The starting design is an 85-residue minibinder that sets three β-strands against loops of a bacterial AbiEi antitoxin C-terminal domain-containing protein. Every structure and effect on binding described here comes from computation, not experiment.

Target sequence: MNNKEKIRISNIEKTIIDCLTYPRYCGGITEIAKGIWIVKDKLDYKTLLNYVNRQNKNVVAKRLGYLLELLNIGDSNIILGLKKYVRDRYDLFDPTLSVKRIDRNSWRLIDNVGQKQIKNIIRF

Starting binder sequence: SLLDELEKMLKDLKKRVKSKGKDSKVVSAVDVPEDSPSWALLVEVTIKGKEKVYYLISKDGETREEFLKRAIKLMEKIEKAVKKN

Folding the sequences together gives this model.
């Protein structure tokens, strides 16, 4: 048993959460979504939710939940767990991009990226 | 600061709207960081189940201070509209 294997596995989920916290360091939401899609079959959704709960930042939970729904991955357990972070506040989906119009959703994010751009990732 | 003034006005609006009943609330976003390509204000006012949405998006070349001044003026209009009806 070696620490490299543990670090590699937990770093994938933690890397996603860190990127969703500071999207500017990971190329913005579209690039983060591509990264999630590439590793989707290796993700431990319980571990992801545990990292979100430890961090306890509403916007990160909401960004993750909206992405999981747009990409059609994850399970009802993580979606329900992330929905608990939705409050009477809207947050910006991608803080690295301008807001050109107000596009609201049930996660109370202002989607300045566009659903089509994210859903197109699924094709390949 | 102008941001402190804006946030106080928003807090006061939330309190006034909440007092109008169980199905009345304000859901908002104040996105005015110093190091951003744009700024936005979103104020979603629901009074007894009927929703009105107010928003402001920064203009090209606008400074953060200019945007905040416009945002405060919008909040004044919202407050007056809520007080009347």
């Amino acid at each position: 048993m070696n620490n490299k294997e543990k670090i590699r596995i937990s770093n994938i989920e933690k890397t996603i959460i860190d990127c969703l916290t500071y999207p500017r360091y990971c190329g913005g939401i579209t690039e983060i979504a591509k990264g999630i899609w590439i590793v989707k079959d290796k993700l431990d959704y319980k571990t992801l939710l545990n990292y979100v709960n430890r961090q306890n930042k509403n916007v990160v939970a909401k960004r993750l939940g909206y992405l999981l729904e747009l990409l059609n991955i994850g399970d009802s357990n993580i979606i329900l767990g992330l929905k608990k972070y939705v409050r009477d506040r809207y947050d910006l989906f991608d803080p690295t991009l301008s807001v050109k119009r107000i596009d609201r959703n049930s996660w109370r994010l202002i989607d300045n990226v566009g659903q089509k751009q994210i859903k197109n990732i699924i094709r390949f | 600061s102008l941001l402190d003034e804006l946030e106080k006005m928003l807090k006061d609006l939330k309190k006034r709207v909440k007092s109008k009943g169980k199905d009345s609330k304000v859901v908002s976003a104040v996105d005015v960081p110093e190091d951003s390509p744009s700024w936005a204000l979103l104020v979603e006012v629901t009074i007894k189940g009927k929703e009105k949405v107010y928003y402001l998006i920064s203009k090209d070349g606008e400074t953060r201070e200019e945007f905040l001044k416009r945002a405060i003026k919008l909040m004044e209009k919202i407050e007056k509209a809520v007080k009347k009806n």

On the binder's first strand, S28 forms a backbone hydrogen bond with target Y90, V27 and A29 pack against that tyrosine, and K25 pairs with target D88. Binder S38, in the following loop, and A40, on the second strand, meet target V99. Binder L42 and the third strand's Y55 and I57 gather around target I102, while binder E44 and E51 form salt bridges with target R104. Each variant is built on and compared with the template, the best design up to that point.

A29N+E51K+Y55F changes residues that contact target Y90, R104 and I102, respectively. With these substitutions in place, predicted engagement is far worse than the template's. No reliable binding pose emerges. Lysine may repel target R104, but its effect cannot be separated from the others.

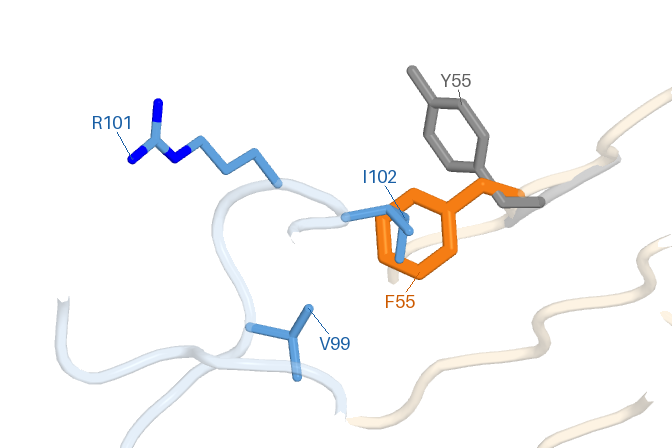
Y55F overlaid on the template's pose near target V99, R101 and I102, with the old side chain gray, the new one orange and target residues blue. The close-ups each come from a single predicted structure, whose polar contacts are dashed; some don't hold up in repeat predictions, and the text doesn't count them.

S28P replaces the serine whose backbone bonds to target Y90. If the binder takes on this proline, engagement will likely be impaired. The hydrogen bond persists, so the contacts do not explain the decline.

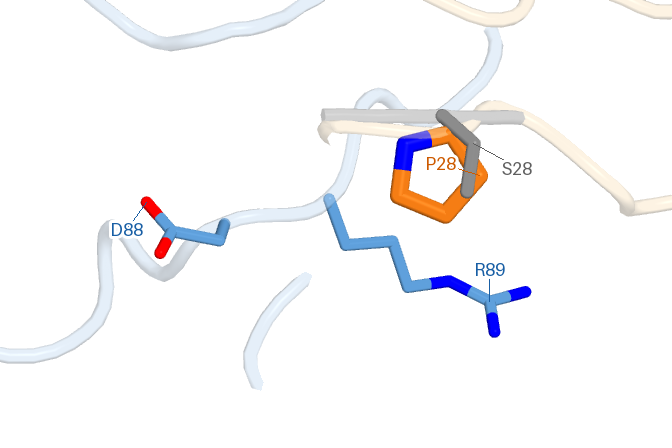
S28P beside target D88 and R89.

V27Y+P37R+Y55F alters a valine packed against target D88, R89, Y90 and R108, a proline grazing target S98, and the tyrosine on target I102. Checked in silico, it looks like a major downgrade. The binder cannot be placed with confidence, perhaps because tyrosine is too bulky for the valine's site.

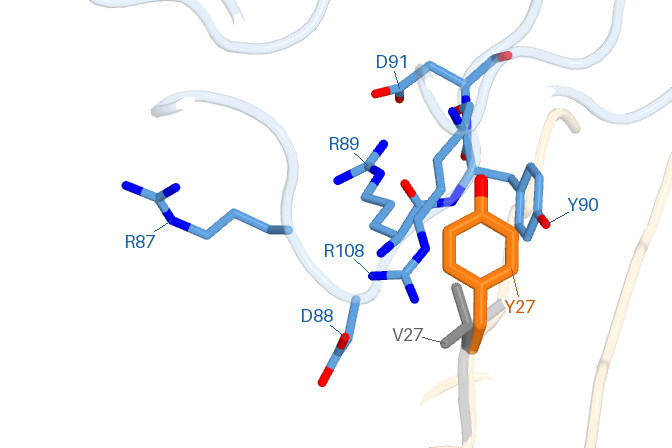
V27Y overlaid on the template's pose, with target D88, R89, Y90 and R108.

In S38Q+L42K+E44Q, the original serine bonds to the backbone of target V99, the leucine packs against target Y90, I102, R104 and I110, and the glutamate links target Y90 and R104. When these substitutions enter the binder, predicted affinity falls sharply. No dependable pose remains. Placing a charge in a largely hydrophobic patch and neutralizing the glutamate could both contribute.

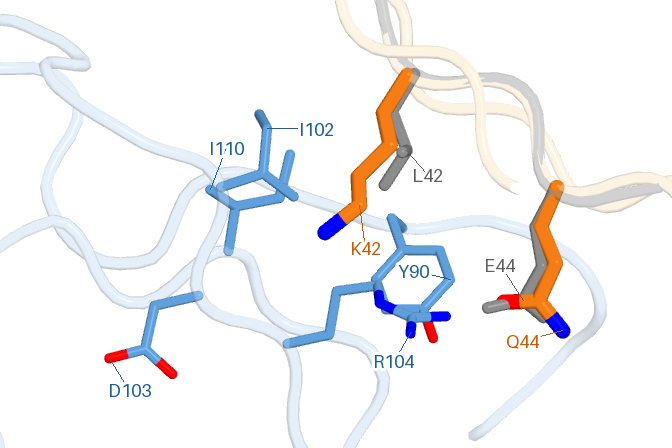
L42K and E44Q overlaid on the template's pose, with target Y90, I102, R104 and I110.

K25R+E44K changes the salt-bridge partners of target D88 and R104. Owing to this pair, the modelled complex weakens greatly. Its geometry becomes uncertain, plausibly because binder K44 would face the like charge of target R104.

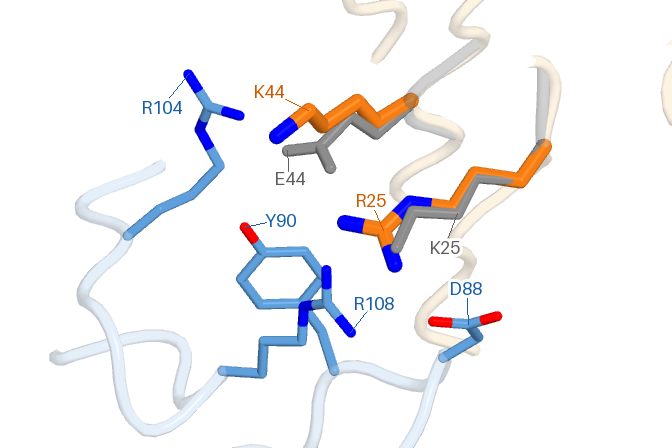
K25R and E44K overlaid on the template's pose, with target D88, Y90, R104 and R108.

V27I+D31E+S38E enlarges the valine beside target Y90, an aspartate brushing target L92, and the serine on target S98 and V99. Introduced into the binder, the set gives a severely compromised computed affinity. No convincing pose is found. Glutamate may be unable to reproduce the serine's hydrogen bond, though that change is not tested alone.

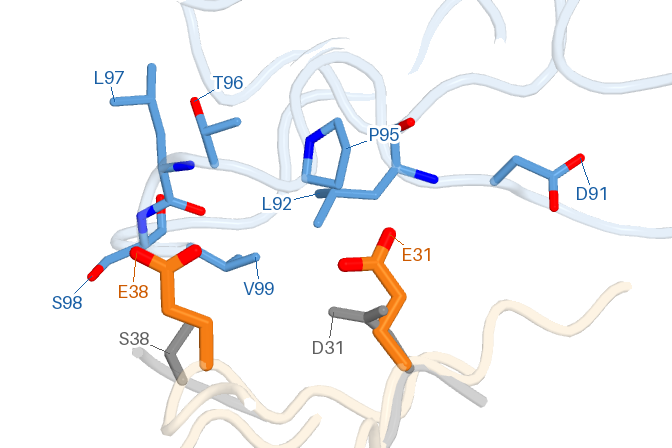
D31E and S38E overlaid on the template's pose, with target L92, S98 and V99.

V27M+S28R+V53R replaces two first-strand contacts of target Y90 and a valine at the edge of target R104. With these in place, the target is expected to be engaged far less well than by the template. The pose is unresolved; the added arginines may be unwelcome near target R89 and R104.

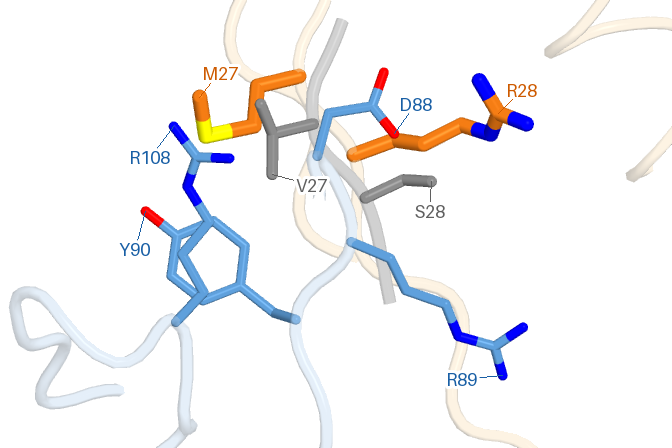
V27M and S28R with target D88, R89, Y90 and R108.

V27Q+A40R+E44W affects the valine against target Y90, the alanine on target V99 and the glutamate paired with target R104. If the binder adopts all three, engagement will likely be greatly impaired. No trustworthy arrangement results, possibly reflecting both crowding and the loss of the acidic group.

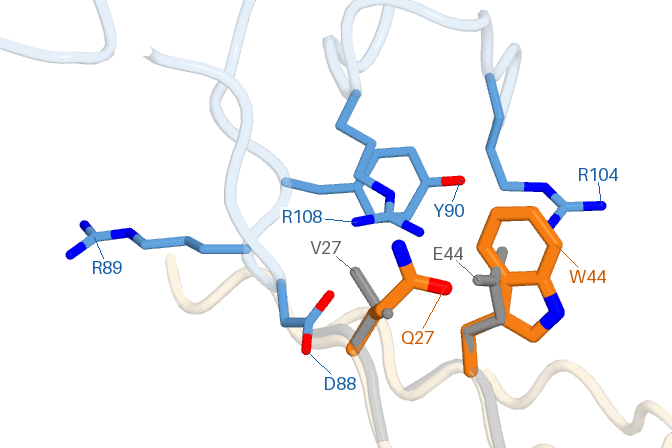
V27Q and E44W overlaid on the template's pose, with target D88, R89, Y90, R104 and R108.

E44V changes only the glutamate that packs and hydrogen-bonds with target Y90 and pairs with target R104. In silico, this looks like a large downgrade. The single substitution leaves the binder without a credible pose, suggesting that the glutamate's reach and polar contacts anchor the interface.

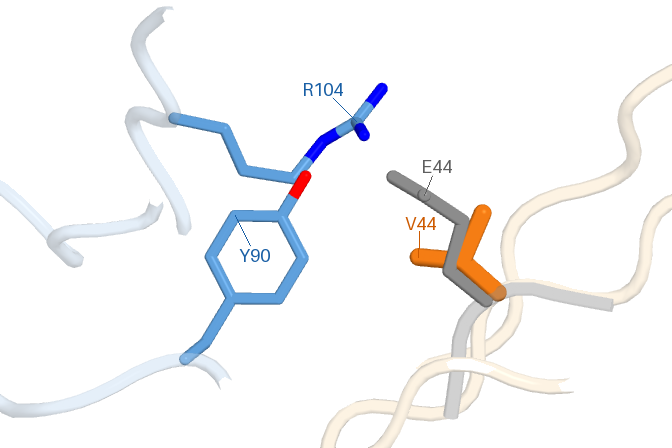
E44V with target Y90 and R104.

K25R+D31N+E65K alters the lysine paired with target D88, the aspartate skimming target L92, and a helix residue with no lasting target contact. When the binder receives these substitutions, predicted affinity rises, and the variant becomes the template. Binder R25 loses the salt bridge and stays near the like-charged target R108, while N31 and K65 gain no contacts. The interface therefore offers no clear explanation.

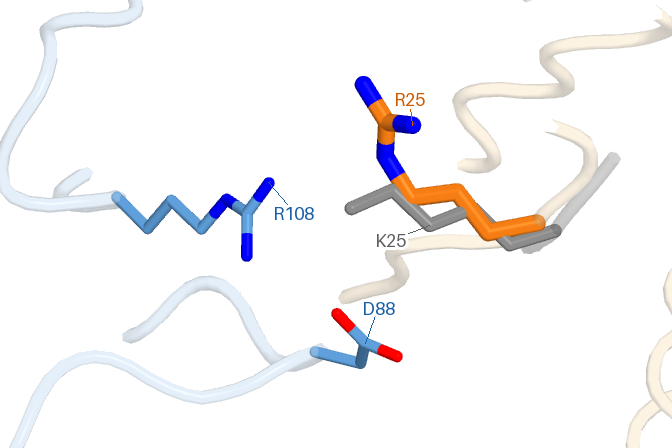
K25R with target D88 and R108.

S28E+V53D puts acids in place of the serine bonded to target Y90 and the valine bordering target R104. Owing to these changes, the computed complex weakens. The backbone bond survives and binder D53 pairs with target R104, but binder E51 loses its own bridge and L42 loses contact with target I110. The new acid may simply compete for an arginine that already has partners.

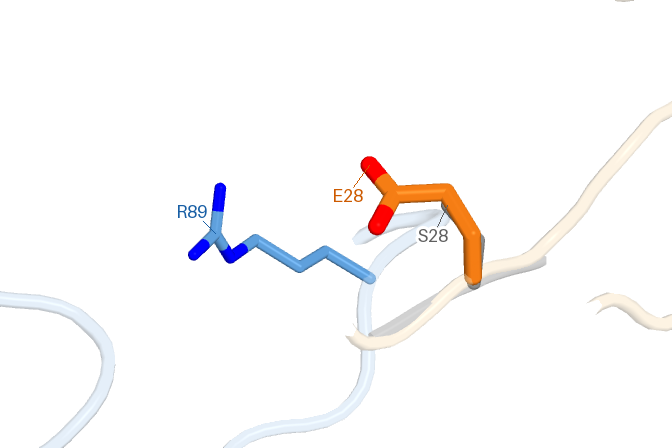
S28E beside target R89.

S28P+V30L changes the same serine at target Y90, along with a first-strand valine that makes no consistent target contact. Introduced together, they give an improved predicted affinity, and both are carried forward. Binder P28 keeps the backbone bond, presumably through its carbonyl since proline lacks an amide hydrogen, and L30 stays off the interface. Because S28P alone is unfavorable in the starting design, the gain may depend on L30 or on the template's earlier substitutions.

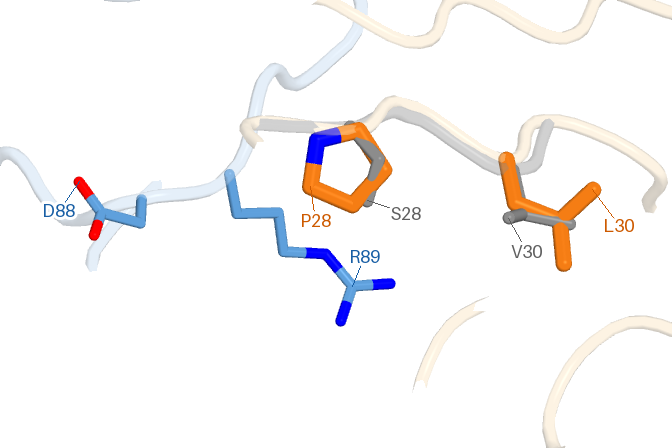
S28P and V30L with target D88 and R89.

A40V enlarges the second-strand alanine resting on target V99. With valine in place, modelled engagement is better than the template's, and the substitution is kept. Binder V40 retains that contact, while N31 now packs against target L92, P37 meets target S98, and D35 forms a salt bridge with target R24. A slightly larger hydrophobic group may fill the site better and help seat the adjacent binder loop.

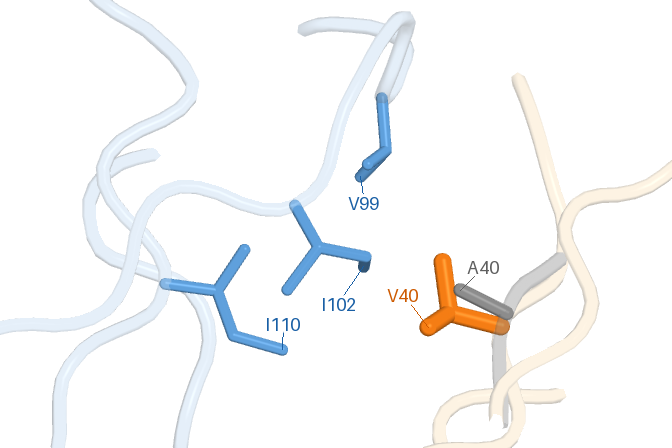
A40V with target V99, I102 and I110.

A29E+E51M replaces the alanine on target Y90 and a glutamate paired with target R104. If the binder takes on both, engagement will likely suffer. Binder E29 pairs with target R89 and packs against target Y90 and I110, but lies near the acidic target D91. Binder M51 scarcely reaches target R104, and L42 loses target I102. The repulsion and losses apparently outweigh the new contacts.

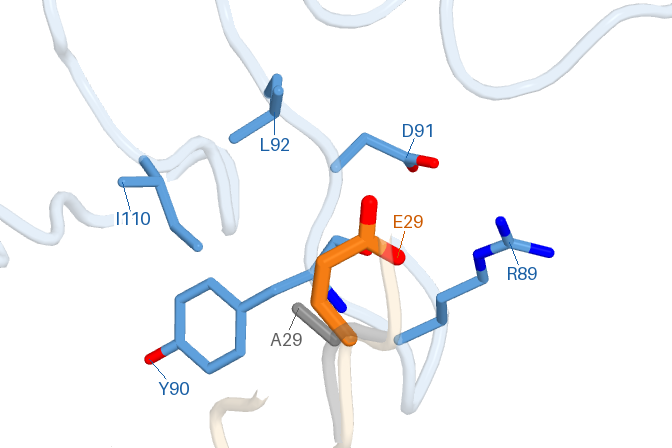
A29E with target R89, Y90, D91, L92 and I110.

P37R+E44Q+Y55L changes the proline now lying along target T96, L97 and S98, the glutamate linking target Y90 and R104, and the tyrosine on target I102. Checked computationally, it looks like a steep downgrade. No pose can be assigned reliably. Losing the charge at binder position 44 is a plausible cause, consistent with E44V, although the other substitutions may contribute.

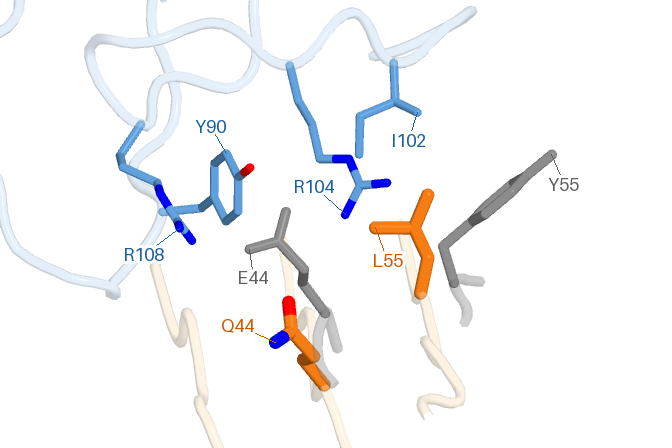
E44Q and Y55L overlaid on the template's pose, with target Y90, I102, R104 and R108.

E44F+Y55R replaces the glutamate at target Y90 and R104 and the tyrosine covering target I102. When both enter the binder, expected affinity falls a long way. Binder F44 packs against target R104 and I110 without the former polar bonds, R55 only grazes the target, and V27 loses target D88 and R89. Binder K14 gains a salt bridge with target D88, N31 bonds to the backbone of target L92, and R25 no longer lies near target R108. These shifts seem unable to replace the central contacts.

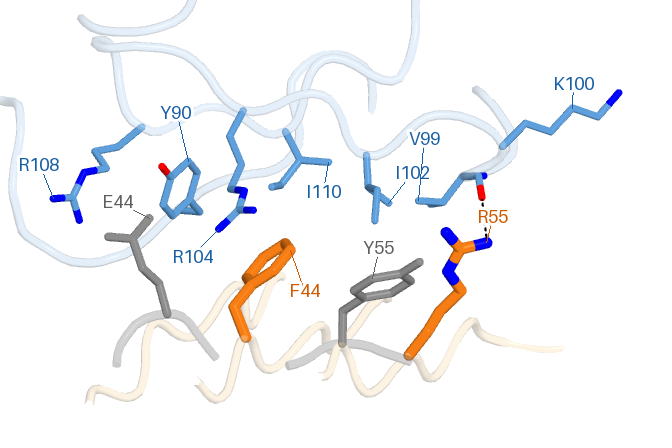
E44F and Y55R with target Y90, V99, I102, R104 and I110.

V53S+Y55M alters the third-strand valine near target R104 and the tyrosine on target I102. Owing to these substitutions, the complex is predicted to weaken. Binder S53 hydrogen-bonds to target R104 and M55 still meets target I102, but L42 loses target I110. As with S28E+V53D, a new polar contact may come at the expense of nearby packing.

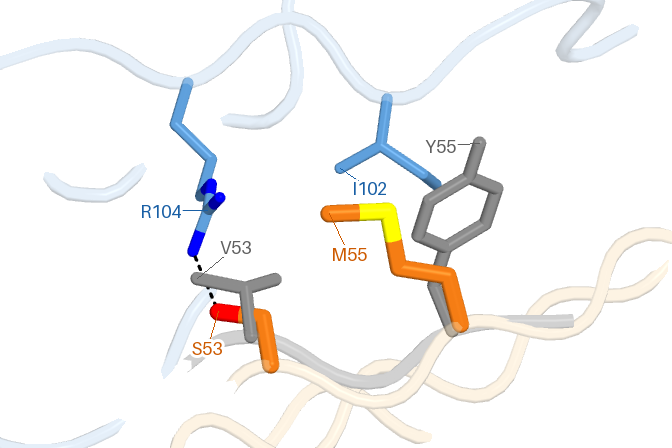
V53S and Y55M with target I102 and R104.

The best design overall carries K25R+S28P+V30L+D31N+A40V+E65K. Its interface is modelled with confidence, and its predicted binding is far better than that of the starting design.

Final binder sequence: SLLDELEKMLKDLKKRVKSKGKDSRVVPALNVPEDSPSWVLLVEVTIKGKEKVYYLISKDGETRKEFLKRAIKLMEKIEKAVKKN

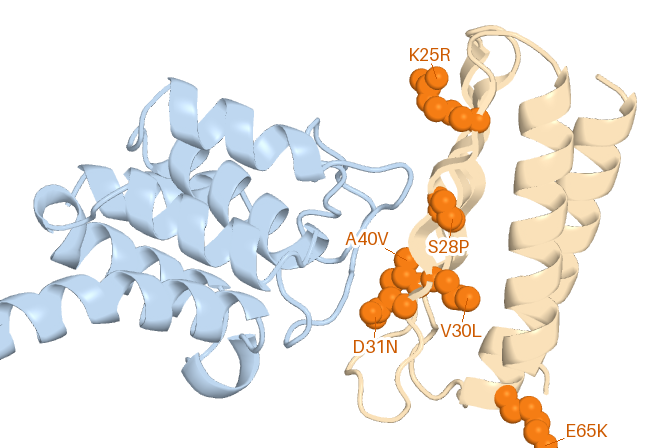
The final complex, with the target pale blue, the binder pale orange and side chains that differ from the start as orange spheres.

The predictions favor a binder with glutamate at position 44, engaging target Y90 and R104; every variant that replaces it fares far worse. They also favor valine over alanine at position 40, against target V99. Other preferences rest mostly on combined substitutions and are less certain: compact V27 and A29 flanking the backbone bond from position 28 to target Y90, P37 and a small hydrogen-bonding S38 near target S98, and acidic E51 as another partner for target R104. Binder L42, Y55 and the untested I57 supply hydrophobic and aromatic packing around target I102. The predictions argue against combinations that put positive charge near target R104 or into this hydrophobic patch, crowd the small side chains, or trade established packing for an extra salt bridge or hydrogen bond.